Mutating a nanobody against Leptospira adenosylcobinamide kinase

The target is adenosylcobinamide kinase from Leptospira: MARMIFISGGCRSGKSKFALEQAGKEEGEKIFLATCPNIDEEMNSRIERHKQERKGWRTIEEEIELSQIFSDLPPGSVIILDCLSLWINNLMYRSSGSLTQDEVQALSLNLANSIQASNAKSVFIVTNEVGMGLVPENREGRTFRDLLGICNQAIALSSQEAYFLVSGLSISLKPKPENAI

The starting nanobody is: QVQLVESGGGSVQAGGSLRLSCAASGRTLERLAVAWFRQAPGKERENVAVISAGGFQTYYAESVKGRFTISRDNAKNTVYLQMNSLKPEDTAVYYCAALGRYEGGEALEEDIDYWGQGTQVTVSS

In silico complex, binder last:
């Protein structure tokens, strides 16, 4: 079963850098699974992916069907999933805003099950923390906050490790099982 | 390639209102977050508002919160900035900007993928 590492934080918290650093310490084929829409070759996100590919990372781009990606991964691979925040935004966009809490719960649990059943060694999952900020003034913002929160809880609960990033510093929220003997 | 064109700038007296528009050609904006930046004379350019792809998240700078409203109409491929209760310190060139990766909060210039040419807003006292 793949080990799941949950990494959350606010904007500019260092969460993506932390994920790259931690995943980079592990042996295995390195795969960057990007949920950001690929619109133009000159986008900053695309340029950053090309830089990581020169360092030996293979990029897979998938906006929606994340669970399917995990069915055909190399044995012992090390994955960064970047990120759940954009995944939820993509799902809301595809549904024209009709995505429900029950649907997100089901999709998130299915993703966690697919990751755990995969051939991957470790999966580093990046997301935004949204529950500590100001409540959005519009309905759509409140809906996004709630849906991402449901997704984050489901994935974090299924993860063996969880970290919170603030100002480039990490706090461990969920340590490794102490009974590994 | 995305081409952004701002419109709706002009002169208004303090307390007045203006609505800026940002239209795109060549590609749709609906998969992009859109930000408004402004640059007052002698000042650095600052982000004043952002709206996410699909419109599900918004951000406002503290200096404009409650007075400015960002919105989008994906059918018209257009983003709007409604500016109410305008003050002389709102005088600036306003730029529409688009970005593919937006996780919420303030947009930074380094994150912007496409810039518009800017439109002048002048608020007289």
């Amino acid at each position: 079963m793949a080990r799941m590492i949950f990494i959350s934080g606010g904007c500019r918290s260092g969460k993506s850098k932390f994920a790259l650093e931690q995943a980079g310490k592990e042996e295995g084929e390195k795969i960057f699974l990007a949920t950001c829409p690929n619109i133009d070759e000159e986008m900053n996100s695309r340029i950053e992916r090309h830089k990581q590919e020169r360092k030996g990372w293979r990029t897979i781009e998938e906006e929606i069907e994340l669970s399917q990606i995990f069915s055909d991964l190399p044995p012992g691979s090390v994955i960064i999933l970047d990120c759940l925040s954009l995944w939820i935004n993509n799902l809301m966009y595809r549904s024209s805003g009709s995505l429900t809490q029950d649907e997100v719960q089901a999709l998130s649990l299915n993703l966690a099950n697919s990751i755990q059943a995969s051939n991957a060694k470790s999966v580093f999952i990046v997301t935004n923390e949204v529950g500590m900020g100001l409540v959005p003034e519009n309905r759509e913002g409140r809906t996004f906050r709630d849906l991402l929160g449901i997704c984050n809880q489901a994935i974090a609960l299924s993860s063996q490790e969880a970290y919170f990033l603030v100002s480039g510093l990490s706090i461990s929220l969920k340590p490794k099982p102490e009974n590994a003997i | 390639q995305v081409q952004l064109v701002e419109s709706g700038g002009g002169s208004v007296q303090a307390g007045g209102s203006l609505r800026l528009s940002c239209a795109a050609s060549g590609r749709t904006l609906e998969r992009l977050a859109v930000a408004w930046f402004r640059q007052a004379p002698g000042k650095e350019r600052e982000n004043v508002a952002v709206i996410s792809a699909g419109g599900f998240q918004t951000y406002y700078a503290e200096s404009v919160k409650g007075r400015f409203t960002i919105s989008r109409d994906n059918a018209k491929n257009t983003v709007y900035l409604q500016m109410n209760s305008l003050k002389p310190e709102d005088t600036a060139v306003y730029y529409c900007a688009a970005l593919g990766r937006y996780e919420g909060g303030e947009a930074l210039e380094e994150d912007i993928d496409y810039w518009g040419q800017g439109t002048q807003v002048t608020v007289s006292s």

Residues are numbered sequentially along each chain, without an antibody numbering scheme. The nanobody's CDR1 meets target P37, I39, E63 and Y93, while CDR2 lies against the helices bearing M92, Y93 and F144. CDR3 reaches target K15 and D82 and runs along the stretch from D40 to N44. All structures and binding outcomes here are predictions, with no affinity measurements behind them.

The first design carries R101V in CDR3, where the arginine touches target C36 and L86 and forms a salt bridge with D82. Predicted binding is much weaker. The mutant cannot be placed reliably on the target, but valine probably lacks the reach and polarity to engage D82.

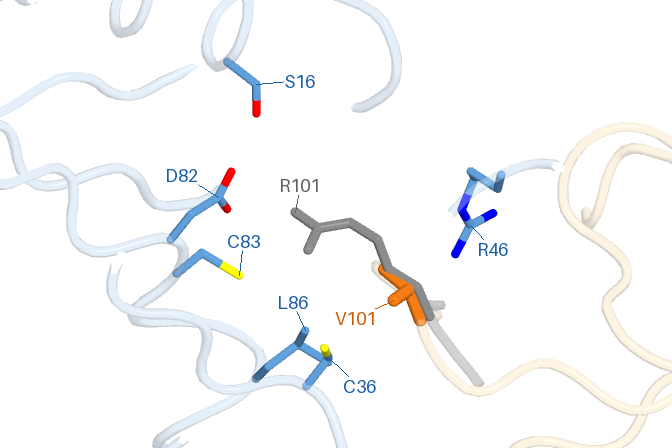
R101V, with the old side chain gray, the new one orange, and target residues including C36, D82 and L86 blue. In every panel, a dashed line is a polar contact in that particular model; the discussion ignores those that don't recur across predictions.

R101K replaces the same arginine, the partner of target D82, with another cation. This is predicted to be damaging, and no dependable binding geometry emerges. Positive charge alone seems insufficient, perhaps because lysine lacks arginine's broad, flat end.

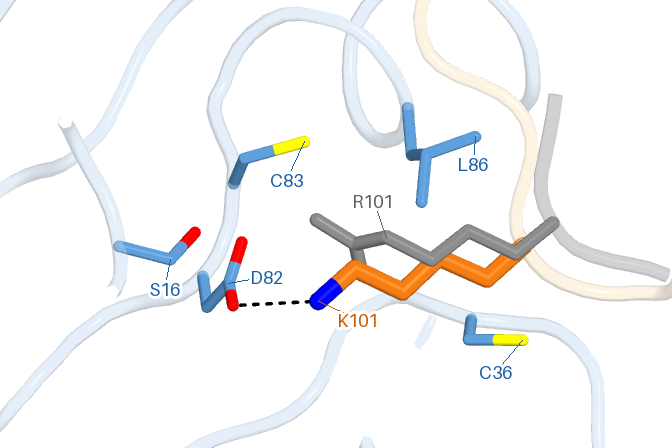
R101K beside target C36, D82 and L86.

In CDR2, F56I alters a residue that rests against target M92, Y93, G97 and E140 and shares a backbone hydrogen bond with G141. Predicted binding is weaker. The new contacts are uncertain, though a branched isoleucine may cover this helical surface less well than a ring.

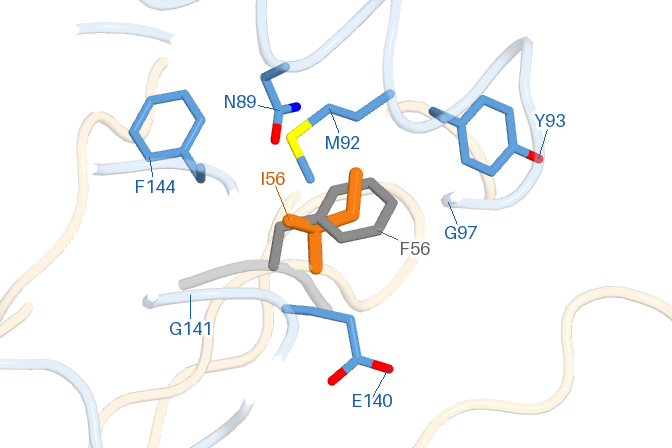
F56I among target M92, Y93, E140 and G141.

R101Y/G104L changes both the arginine paired with target D82 and a glycine that only grazes target C11. Predicted binding is stronger, and this becomes the working design. Y101 hydrogen-bonds to target D82 and contacts C36, R46 and L86, while L104 meets target N128, V130 and F144. The salt bridge thus appears replaceable and the added nonpolar contact may help, but neither mutation can be credited alone.

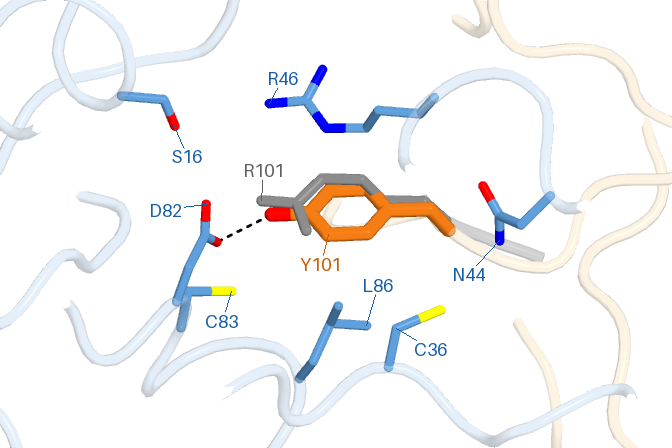
R101Y with target C36, R46, D82 and L86.

A53I enlarges a CDR2 alanine whose backbone hydrogen-bonds to target N89. The mutation is predicted to be severely damaging. Isoleucine keeps that bond and reaches target P37, while binder E103 loses contact with target S85. These small shifts do not explain the drop, although branching close to the backbone may fit poorly.

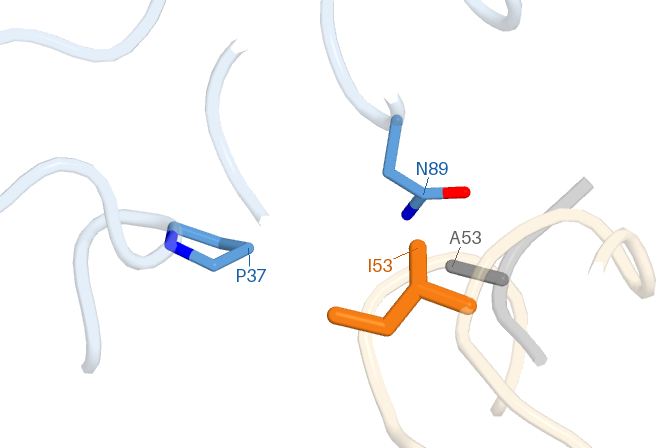
A53I near target P37 and N89.

D113A removes a CDR3 carboxylate from a residue that touches target N44 and hydrogen-bonds to the side chain and backbone of S45. Predicted binding is far weaker than for the working design. No reliable complex results, plausibly because a methyl group cannot supply the polar bonds that hold this end of the loop.

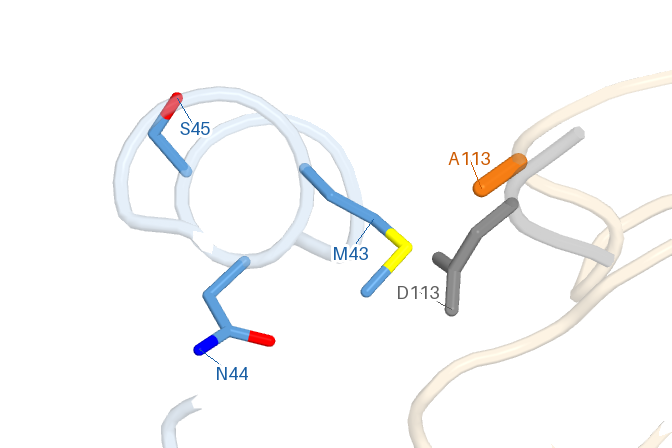
D113A alongside target M43, N44 and S45.

G100N adds a side chain to a CDR3 glycine that brushes target C36, P37 and N44. It is predicted to be highly damaging, and the nanobody's placement becomes uncertain. There may be no room for asparagine, or the loop may need glycine's backbone freedom.

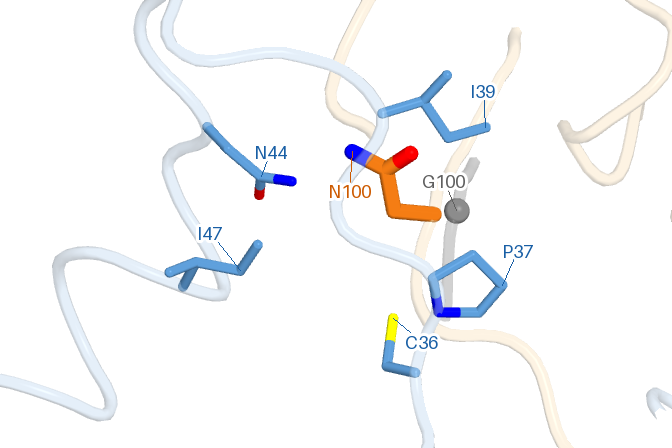
G100N with target C36, P37 and N44.

A53Y returns to the alanine whose backbone bonds to target N89. The mutation is predicted to be advantageous and joins R101Y/G104L in the working design. Tyrosine preserves that bond, lies against target P37, N90 and Y93, and hydrogen-bonds to N90. A flat ring with a polar tip apparently uses this space in a way isoleucine cannot.

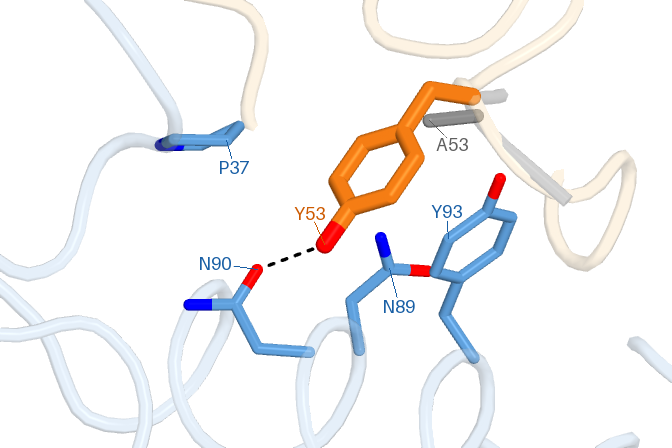
A53Y among target P37, N89, N90 and Y93.

Y53R exchanges that ring, with its contacts to target P37, N90 and Y93, for a flexible cation. Predicted binding is much weaker. Arginine still touches P37 and Y93 and gains a salt bridge to target E63, but the bonds to N89 and N90 disappear. The charge pair seems a poor substitute for them.

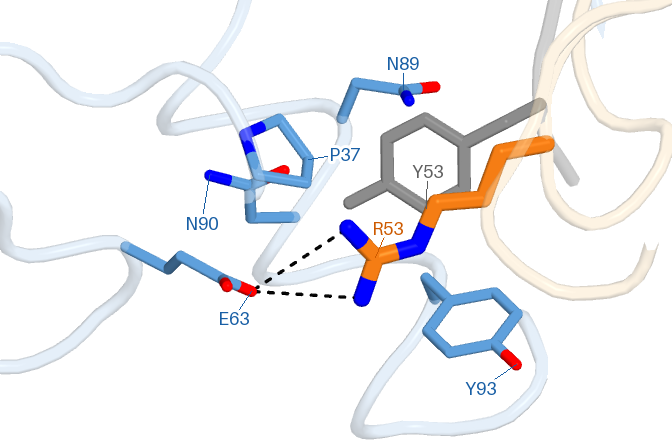
Y53R with target P37, E63, N90 and Y93.

G105M alters a CDR3 glycine that has no consistent contact with the target. The result is weaker predicted binding. Methionine reaches target C11, but binder Y101 loses its hydrogen bond to target D82, and target N128 loses its bond to binder E103 and its contact with L104. The added bulk probably displaces its neighbors in the loop.

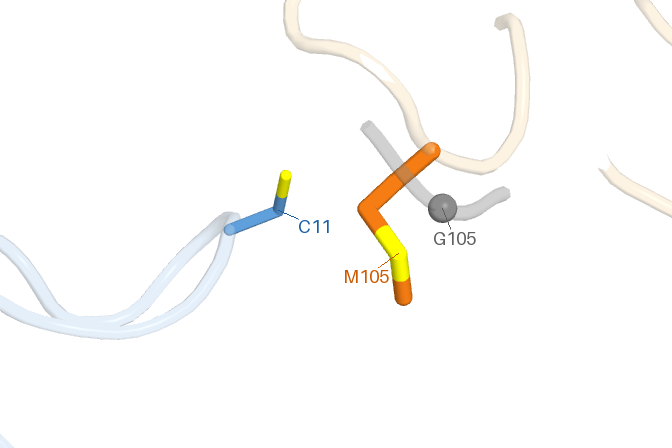
G105M beside target C11.

R27Y/Q57V changes a CDR1 arginine that skims target N38, D40 and M43, and a CDR2 glutamine lying against target F144. Together they are predicted to be damaging. Y27 contacts target I39 and M43, and V57 still meets F144. Elsewhere, binder Y53 and Y101 lose their hydrogen bonds to target N89 and D82, respectively, which may outweigh the gains. The effects of the two mutations cannot be separated.

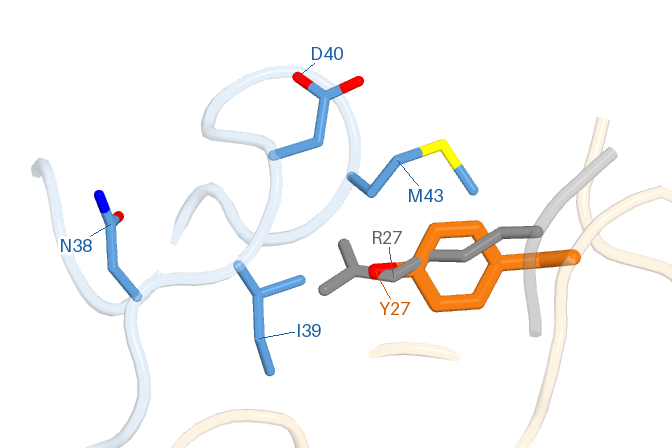
R27Y near target N38, I39, D40 and M43.

T58D puts a negative charge at a CDR2 position in marginal contact with target N138. Predicted binding is weaker. The aspartate finds no lasting partner, and although a few contacts form elsewhere, binder Y53 loses its backbone bond to target N89 and binder F56 leaves target M92. This suggests an unfavorable shift of CDR2.

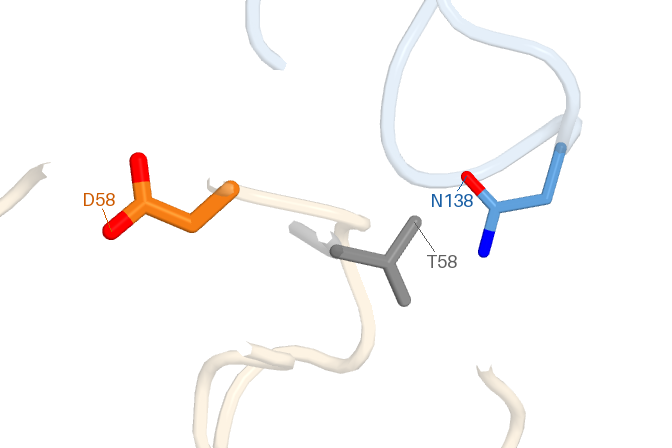
T58D with target N138.

E103W replaces a CDR3 glutamate that forms a salt bridge with target K15 and hydrogen-bonds to N128, but also sits near the like charge of D82. The change is predicted to be very damaging. Tryptophan makes no persistent target contact, so the glutamate's polar interactions appear to be worth more than any relief from repulsion.

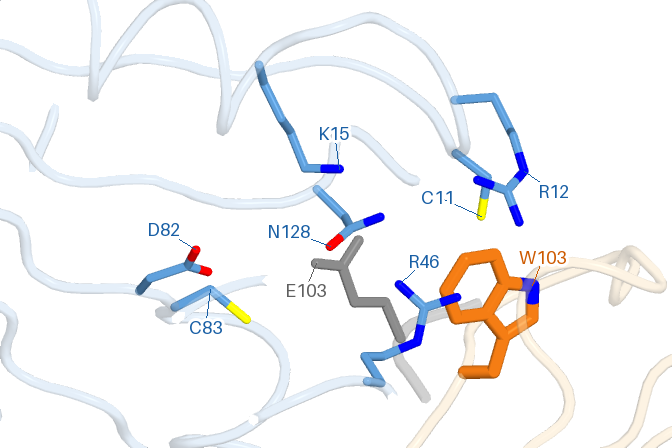
E103W with target K15, D82 and N128.

Q57R/D113Y alters the glutamine next to target F144 and the aspartate that now touches target M43 and hydrogen-bonds to S45. Predicted binding is far weaker. R57 keeps the F144 contact and bonds to target N89, while Y113 meets target M43 and I47 without a hydrogen bond. Binder Y101 and D111 also lose contact with target R46. Given D113A, removal of the aspartate is a plausible cause, though R57 may contribute.

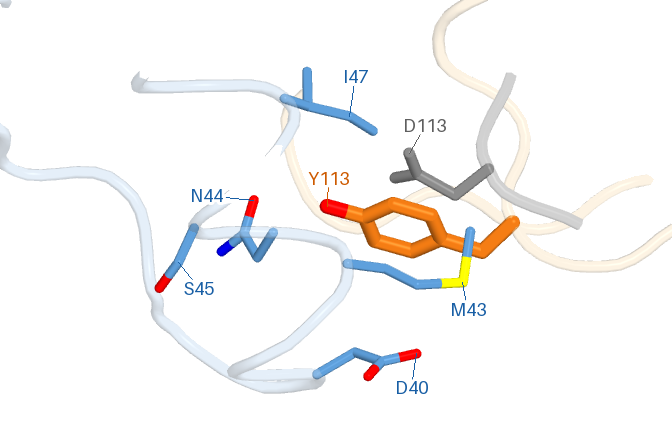
D113Y beside target M43, S45 and I47.

G55S adds a small polar side chain to a CDR2 glycine at the fringe of target N138. Predicted binding is much stronger, and the working design takes on the mutation. Serine itself only grazes target E140, so its own contacts do not explain the gain. Binder R31 gains contact with target P37 and binder Y53 with target N89, while CDR3 loses a salt bridge to target R46 and a hydrogen bond to S45. Serine may steady a favorable CDR2 conformation.

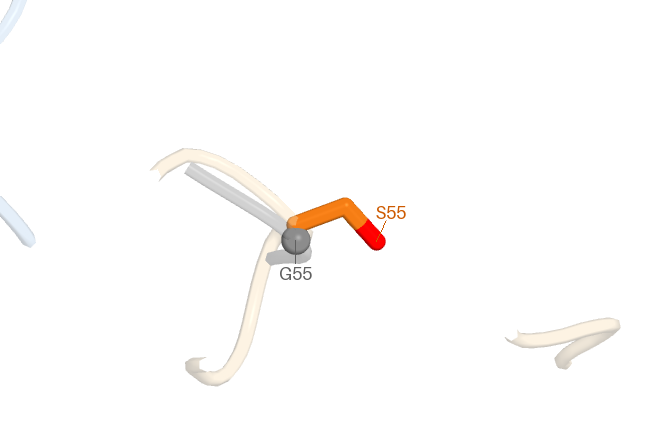
G55S, with no target residue close enough to be drawn.

The best design overall carries A53Y/G55S/R101Y/G104L, with a confidently modelled interface and much stronger predicted binding than the start. Its sequence is: QVQLVESGGGSVQAGGSLRLSCAASGRTLERLAVAWFRQAPGKERENVAVISYGSFQTYYAESVKGRFTISRDNAKNTVYLQMNSLKPEDTAVYYCAALGYYELGEALEEDIDYWGQGTQVTVSS

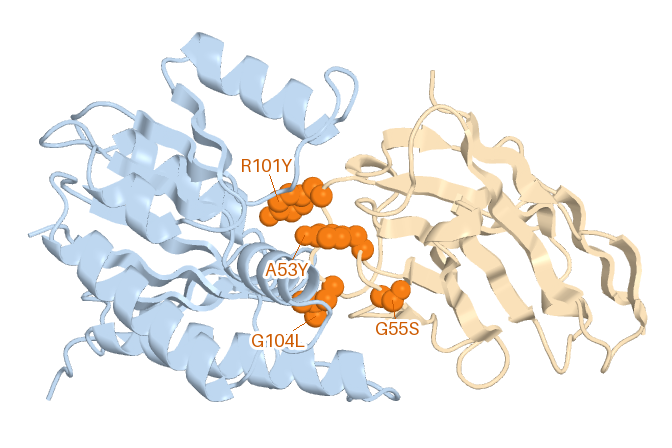
The final complex, with the target pale blue, the nanobody pale orange and the mutated side chains as orange spheres.

Against this target, the predictions favor aromatic residues in CDR2: Y53 to cover target P37 and Y93 and bond to N90, and F56 to lie over target M92 and Y93. Serine is preferred to glycine at binder position 55. In CDR3, they favor Y101 reaching target D82 in combination with nonpolar L104, an acidic E103 facing target K15, and D113 hydrogen-bonding around target N44 and S45.

They argue against valine or lysine at binder position 101, isoleucine or arginine at 53, isoleucine at 56, aspartate at 58, and removing the acids at 103 and 113. Glycine fares better than the larger residues tried at 100 and 105. A new contact tends not to strengthen predicted binding when it costs the hydrogen bonds to target D82 or N89.